# Side-chain replacements in a minibinder for a DUF4274 protein

A loop aspartate stands out in the binding site of the target, a DUF4274 domain-containing protein from Flavobacteriales. It meets a lysine, a leucine and the backbone of a 63-residue minibinder, with one of the binder's own aspartates close by. All structures and binding effects described here are computed predictions, not experimental findings.

Target: MEESQIIELANKKIIDFAESQNPKVWHQMTMDWNWDSEYNFLDWLINNPKTDRATILMIYWKSSPSHGFKNKILLEERYTNNFYNNQNIYFNPKDDEGDDWTEYNKDGAFEIPKIMFTLLEGEHIEYPNGYIEGIPEKLFYEIEELYE

Starting binder: VELRLSPEKQAAYEQFKRDYLDEVGSPDLDEFKAFRVRWLIAHGFAPGDLSAALKRFYERLAA

This is the structural model for those sequences.
Amino acid sequence: MEESQIIELANKKIIDFAESQNPKVWHQMTMDWNWDSEYNFLDWLINNPKTDRATILMIYWKSSPSHGFKNKILLEERYTNNFYNNQNIYFNPKDDEGDDWTEYNKDGAFEIPKIMFTLLEGEHIEYPNGYIEGIPEKLFYEIEELYE
Amino acid sequence: VELRLSPEKQAAYEQFKRDYLDEVGSPDLDEFKAFRVRWLIAHGFAPGDLSAALKRFYERLAA
Repeated sequence: MEESQIIELANKKIIDFAESQNPKVWHQMTMDWNWDSEYNFLDWLINNPKTDRATILMIYWKSSPSHGFKNKILLEERYTNNFYNNQNIYFNPKDDEGDDWTEYNKDGAFEIPKIMFTLLEGEHIEYPNGYIEGIPEKLFYEIEELYE
Repeated sequence: VELRLSPEKQAAYEQFKRDYLDEVGSPDLDEFKAFRVRWLIAHGFAPGDLSAALKRFYERLAA
């Protein structure tokens, strides 16, 4: 099987799993996600109105927004204009498991809207167990078998 | 399980490992996290980049 066909099948399996879950699980998958993967899960989240605003804010800040990134303007517009319908999860860009993402974004050339600095109140979500690189362990190994 | 990194990111990962061992060399999580983010930004990466590789490196370092 061609690598592009494997990636397409893996994407389907990951998205099918995500669609069987809820926005809290999506947030946990994002906390553990492999940002170097070729899978489209983060893009799927960005384009999904059900994604919690905390998950979007986490993606935004971990993408180094003051230095610019592909979806910066899109995320800012959607976040500001209430594209994302859920706000149930806690996220503080100044303290994400001890990291202050705002500190790392003081020197970049790109402006960050004030709304992106505001912490989101909600449920504190624990780092997931039983996942590998944001994918449930069993599903992760099923996908890895496709590359064999 | 093998990591699938672009050649550029593979080279960056190898350089990170050398730099961390040379400059810090500690299994302390707080030191690792602070160095990781600073290093990534300094080398033109986002804080999320190399996430799986760096988690694996730390786990072996701390074992």

That aspartate is target D36, and the surrounding site mixes acidic and aromatic side chains. Every replacement is in the binder, and each mutant is built on and compared with the incumbent, the best design so far.

## R4M and K33H

In the R4M/K33H mutant, the predicted interaction with the target is greatly weakened. Loop residue R4 and K33 in helix 2 originally form salt bridges with target E144 and D99, respectively. The mutant cannot be placed reliably, plausibly because it loses positive charge facing an acidic surface, though the replacements cannot be judged separately.

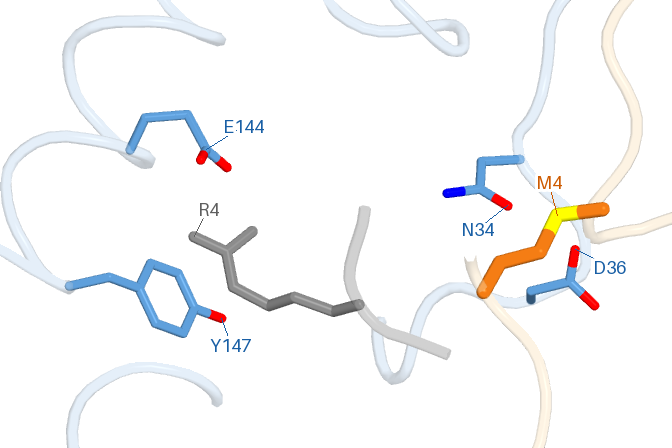
R4M overlaid on the incumbent's pose, with the old side chain gray, the new one orange and target residues, including E144 and Y147, blue. Here and below, any dashes link polar atoms that lie close in one sampled model; some don't hold up in repeat predictions, and the text doesn't count them.

## A52N

Relative to the incumbent, A52N sharply weakens the modelled association. The helix 3 alanine rests against target N34 and E133. With the larger, polar asparagine, no dependable binding mode emerges, so the cause is unresolved.

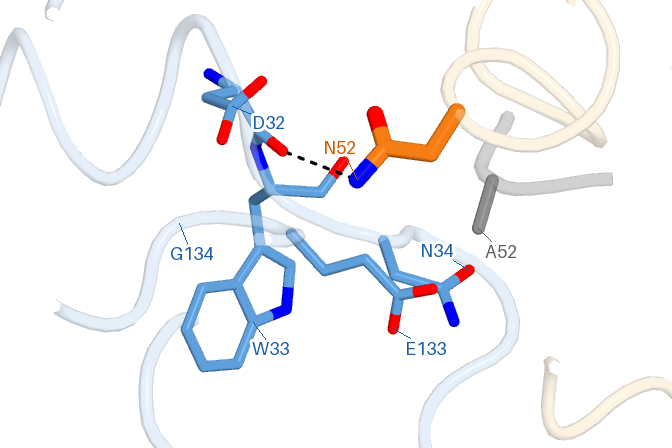
A52N beside target D32, N34 and E133.

## V37A and A46L

For V37A with A46L, predicted binding worsens greatly. V37 in helix 2 lies against target W101 and Y104, and loop residue A46 against target S63. The mutant's position is uncertain; either reduced nonpolar contact or crowding at the loop could be responsible.

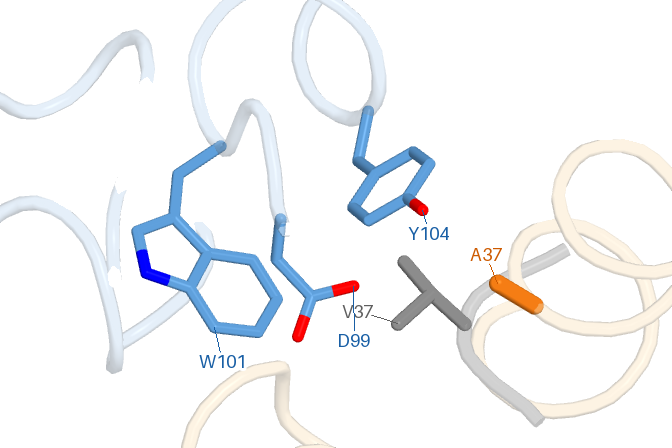
V37A near target D99, W101 and Y104.

## D49H

In the D49H mutant, the computed interaction is much weaker. Loop residue D49 sits near the like charge of target D36, so removing its charge might seem helpful. Yet the complex becomes poorly defined, which the contacts do not explain.

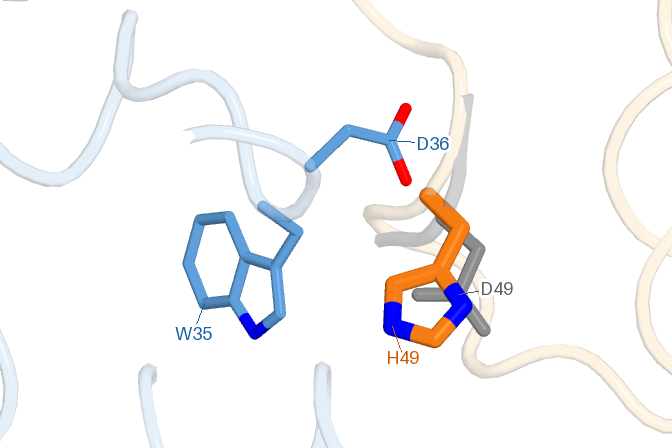
D49H beside target W35 and D36.

## K55R

Compared with the incumbent, K55R severely weakens the predicted association. K55 in helix 3 forms a salt bridge with target D32. Arginine keeps the charge but yields no trustworthy placement, suggesting that charge alone is insufficient here.

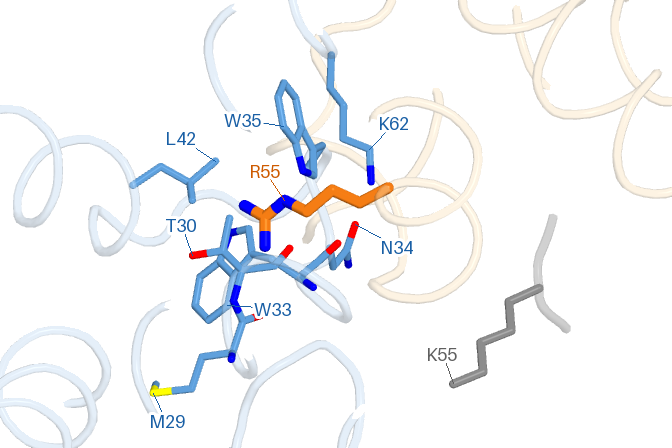
K55R overlaid on the incumbent's pose, near target W33, N34 and W35.

## L5A

With L5A, modelled binding worsens substantially. The loop leucine leans on target D36, and the shortened mutant has no well-defined bound position. The leucine's bulk may help seat this end of the binder.

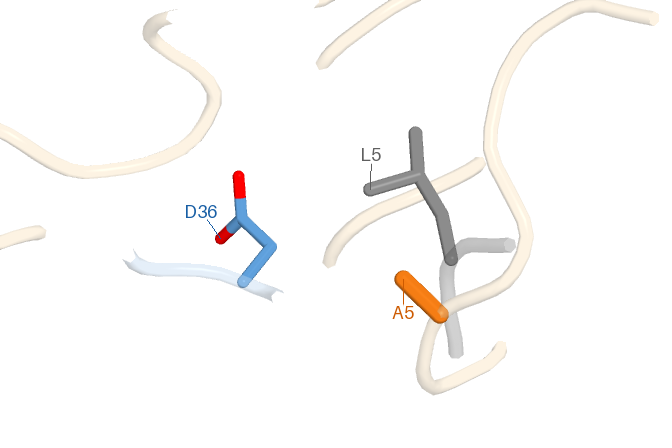
L5A overlaid on the incumbent's pose, beside target D36.

## V1K

In the V1K mutant, the predicted interaction is weakened. The terminal valine touches target F140 and E144, whereas lysine finds no lasting partner, perhaps because a compact nonpolar group suits the phenyl ring better. Elsewhere, binder R36 takes over from K33 in the salt bridge to target D99, and binder S51 loses its backbone hydrogen bond to target D36.

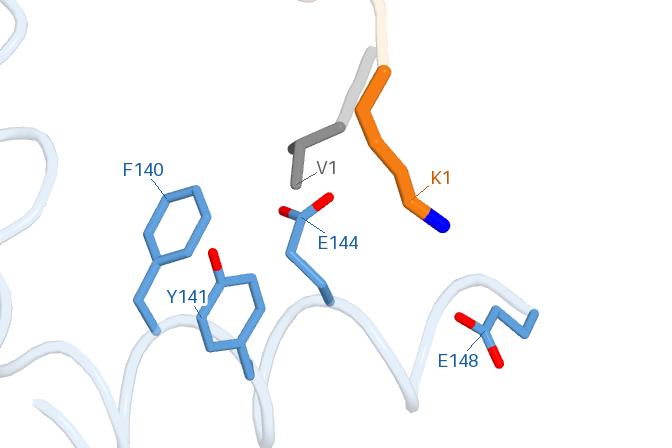
V1K near target F140, Y141 and E144.

## A52Y

Relative to the incumbent, still the starting design, A52Y strengthens the modelled association and is carried forward. Tyrosine retains the contacts with target N34 and E133, reaches target D32 and hydrogen-bonds to the E133 backbone. Binder R36 also pairs with target D99. These gains may outweigh the loss of hydrogen bonds from binder S51 to the backbone of target W33 and W35. Size alone therefore cannot explain the A52N result.

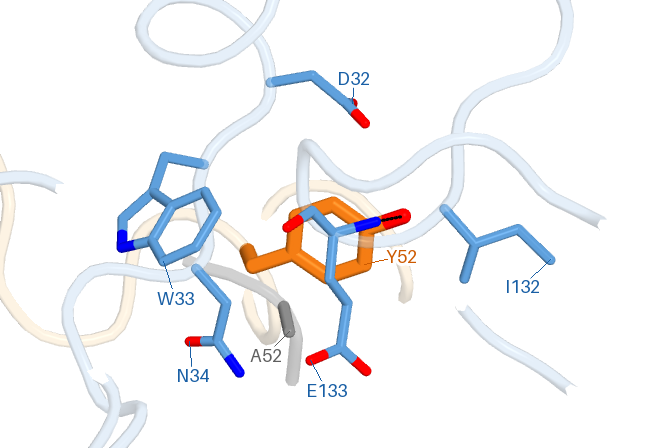
A52Y beside target D32, N34 and E133.

## E2K and L40Q

For E2K with L40Q, predicted binding improves, and both replacements join the incumbent. Loop position 2 has no persistent target contact before or after. In helix 2, glutamine preserves leucine's contact with target Y104 and adds a hydrogen bond to it. That bond is an attractive explanation, but E2K also makes the binder more positive toward an acidic target, and neither effect is isolated.

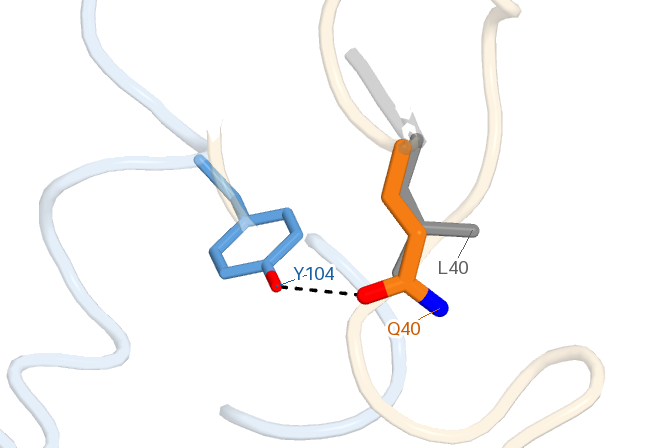
L40Q beside target Y104.

## P47Y

In the P47Y mutant, the computed interaction is far weaker. The loop proline nestles among target K62, W101 and Y104. Tyrosine still touches W101, and its backbone hydrogen-bonds to target K62 and S64, but binder positions 40, 41 and 47 all lose hold of Y104. The large ring probably disrupts the close fit there.

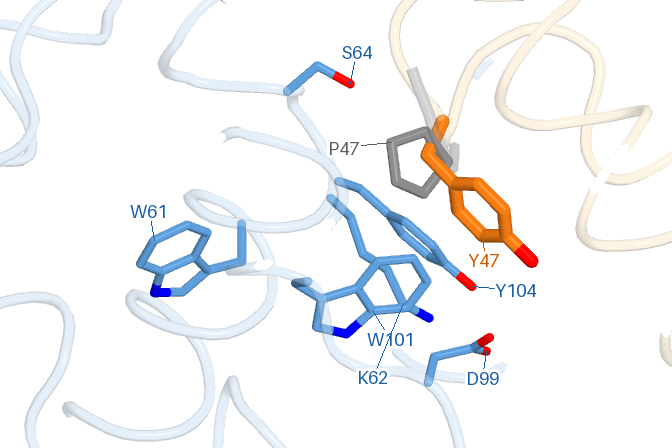
P47Y among target K62, S64, W101 and Y104.

## Q40W and A46G

Against the incumbent, Q40W with A46G greatly weakens the predicted association. Tryptophan touches target Y104 without glutamine's hydrogen bond, and binder I41 loses contact with that ring. Glycine only grazes target S64, where alanine met both S63 and S64. Either loss could matter, as could a more flexible loop.

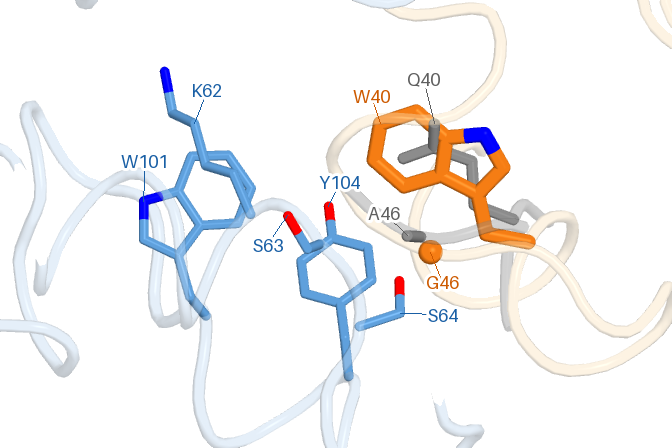
Q40W and A46G near target S63, S64 and Y104.

## L5Y and K9Y

With L5Y and K9Y, modelled binding worsens sharply. Binder L5 touches target D36, while K9 in helix 1 forms a salt bridge with it. The mutant cannot be positioned with confidence; bulky, neutral rings may suit this carboxylate poorly, although their individual effects are unknown.

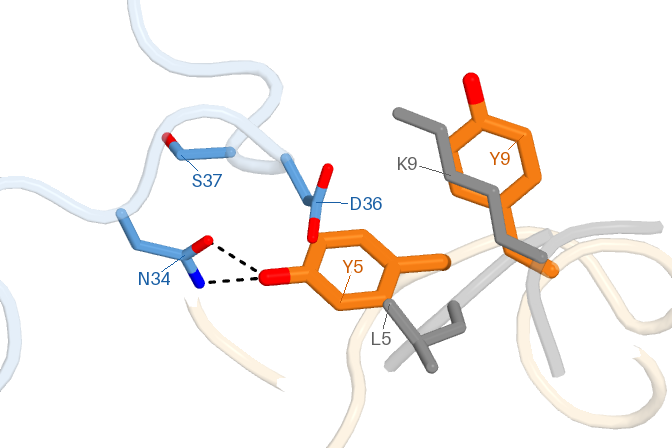
L5Y and K9Y near target N34, D36 and S37.

## A46Q and K55M

In the A46Q/K55M mutant, the predicted interaction is severely weakened. Methionine can reproduce neither K55's salt bridge to target D32 nor its hydrogen bond to target Y127, and glutamine needs more room than alanine beside target S63 and S64. Either could account for the lack of a reliable bound model.

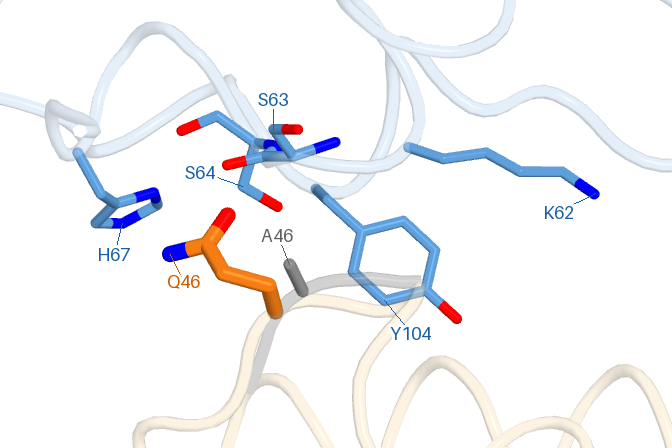
A46Q overlaid on the incumbent's pose, near target S63, S64 and H67.

## L50Y

Relative to the incumbent, L50Y weakens the computed association. This loop position hydrogen-bonds to target D36 through its backbone with either side chain, so the contacts leave the decline unexplained.

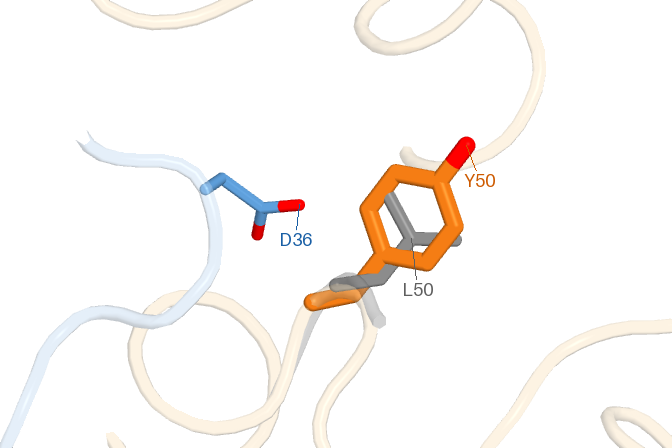
L50Y beside target D36.

## I41F and P47W

For I41F with P47W, predicted binding worsens greatly. Position 41 in helix 2 leaves target Y104 for H67 and G108. Tryptophan keeps contact with target K62 and W101 and adds a backbone hydrogen bond to S64, but both it and binder Q40 lose Y104. The resemblance to P47Y suggests a similar problem of bulk, though I41F may contribute.

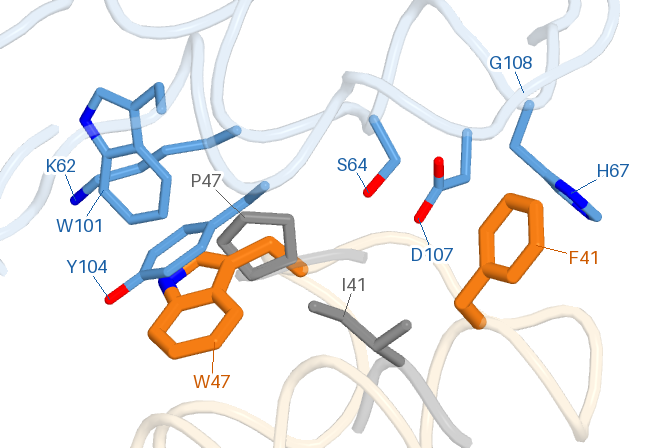
I41F and P47W among target K62, H67, W101, Y104 and G108.

## Y52A

In the Y52A mutant, the modelled interaction is strengthened, and this reversion becomes the incumbent. In the preceding design, tyrosine touches target N34 and E133 but no longer shows its hydrogen bond. Alanine keeps those contacts, while binder R4 and R56 gain salt bridges to target E144 and E133, respectively, and binder V1 regains target F140. The value of tyrosine seems to depend on the background, which now includes E2K and L40Q.

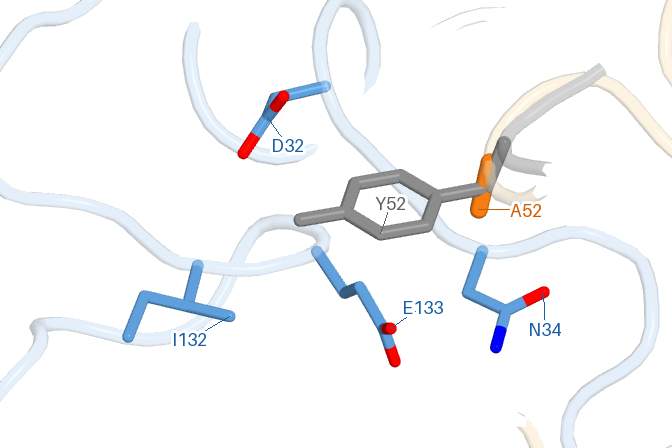
Y52A beside target D32, N34 and E133.

## V37L

Compared with the incumbent, V37L leaves the predicted association about the same and is not retained. Leucine maintains valine's contact with target Y104 and extends to E103, suggesting room for a slightly larger aliphatic group but little benefit from it.

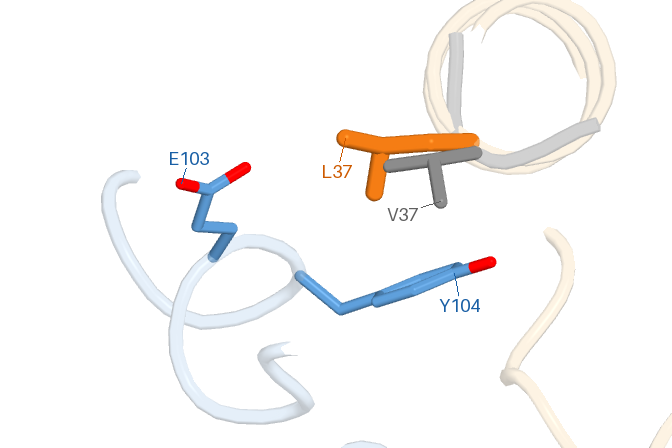
V37L beside target E103 and Y104.

## F45I

With F45I, computed binding worsens substantially. The loop phenylalanine only brushes target S64 and Y104, and isoleucine makes no sustained contact. The binder shifts, gaining hydrogen bonds near its N-terminus but losing those from Q40 to target Y104 and from L50 to target D36. Phenylalanine may act mainly by supporting the loop's shape.

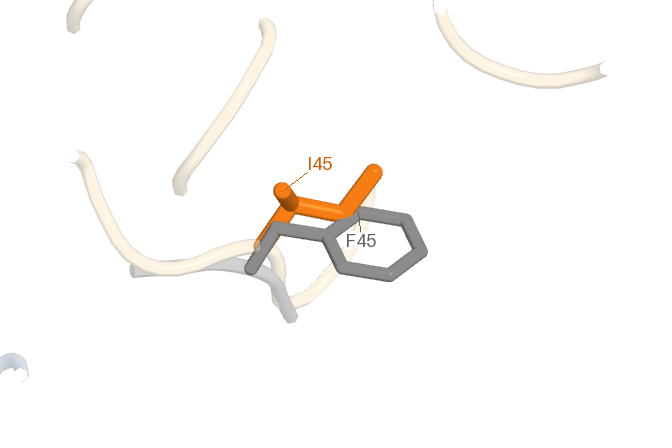
F45I, with no target residue near enough to be drawn.

## D49P

In the D49P mutant, the predicted interaction is far weaker. Proline removes the like charge near target D36 and touches target W35, K62 and W101. However, the binder moves, separating its Q40 from target Y104 and breaking the salt bridge from its R4 to target E144. Together with D49H, this hints that aspartate helps maintain the loop's conformation.

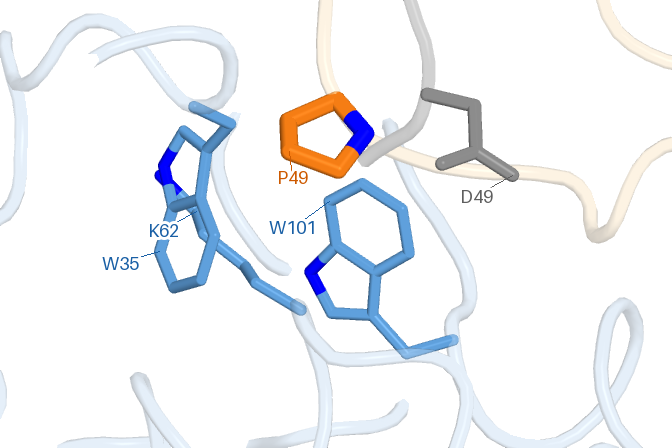
D49P with the old binder overlaid on the new pose, near target W35, K62 and W101.

## The resulting design: E2K and L40Q

The best design overall is the Y52A mutant, which differs from the start only by E2K and L40Q. It is predicted to bind far better than the starting design, and its interface is modelled with confidence.

Final binder: VKLRLSPEKQAAYEQFKRDYLDEVGSPDLDEFKAFRVRWQIAHGFAPGDLSAALKRFYERLAA

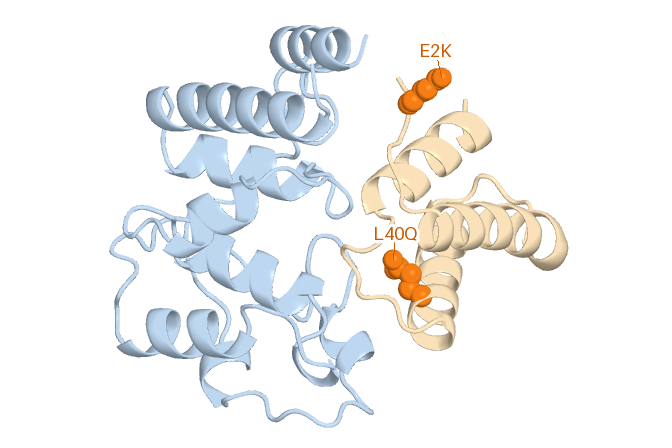
The final complex, with the target pale blue, the binder pale orange and the side chains changed by E2K and L40Q as orange spheres.

The predictions favor a binder that surrounds target Y104 with valine or leucine at 37, a hydrogen-bonding glutamine at 40, isoleucine at 41 and proline at 47. Glutamine's benefit is seen only together with lysine at 2. They also favor keeping the loop from F45 to L50 intact, with a small alanine against target S63 and S64 and backbone hydrogen bonds to target K62 and D36. That includes binder F45 and D49, whose contacts understate their apparent importance.

Toward the target's acidic residues, the favored design presents positive side chains: R4 to E144, K9 to D36, K33 to D99 and R56 to E133. On the binder, it also keeps nonpolar V1 and L5, lysine rather than arginine at 55 and, in this background, alanine at 52. The predictions disfavor large aromatics at 47, tyrosine at 50, asparagine at 52, combinations that remove basic residues, and new contacts gained at the expense of those around target Y104.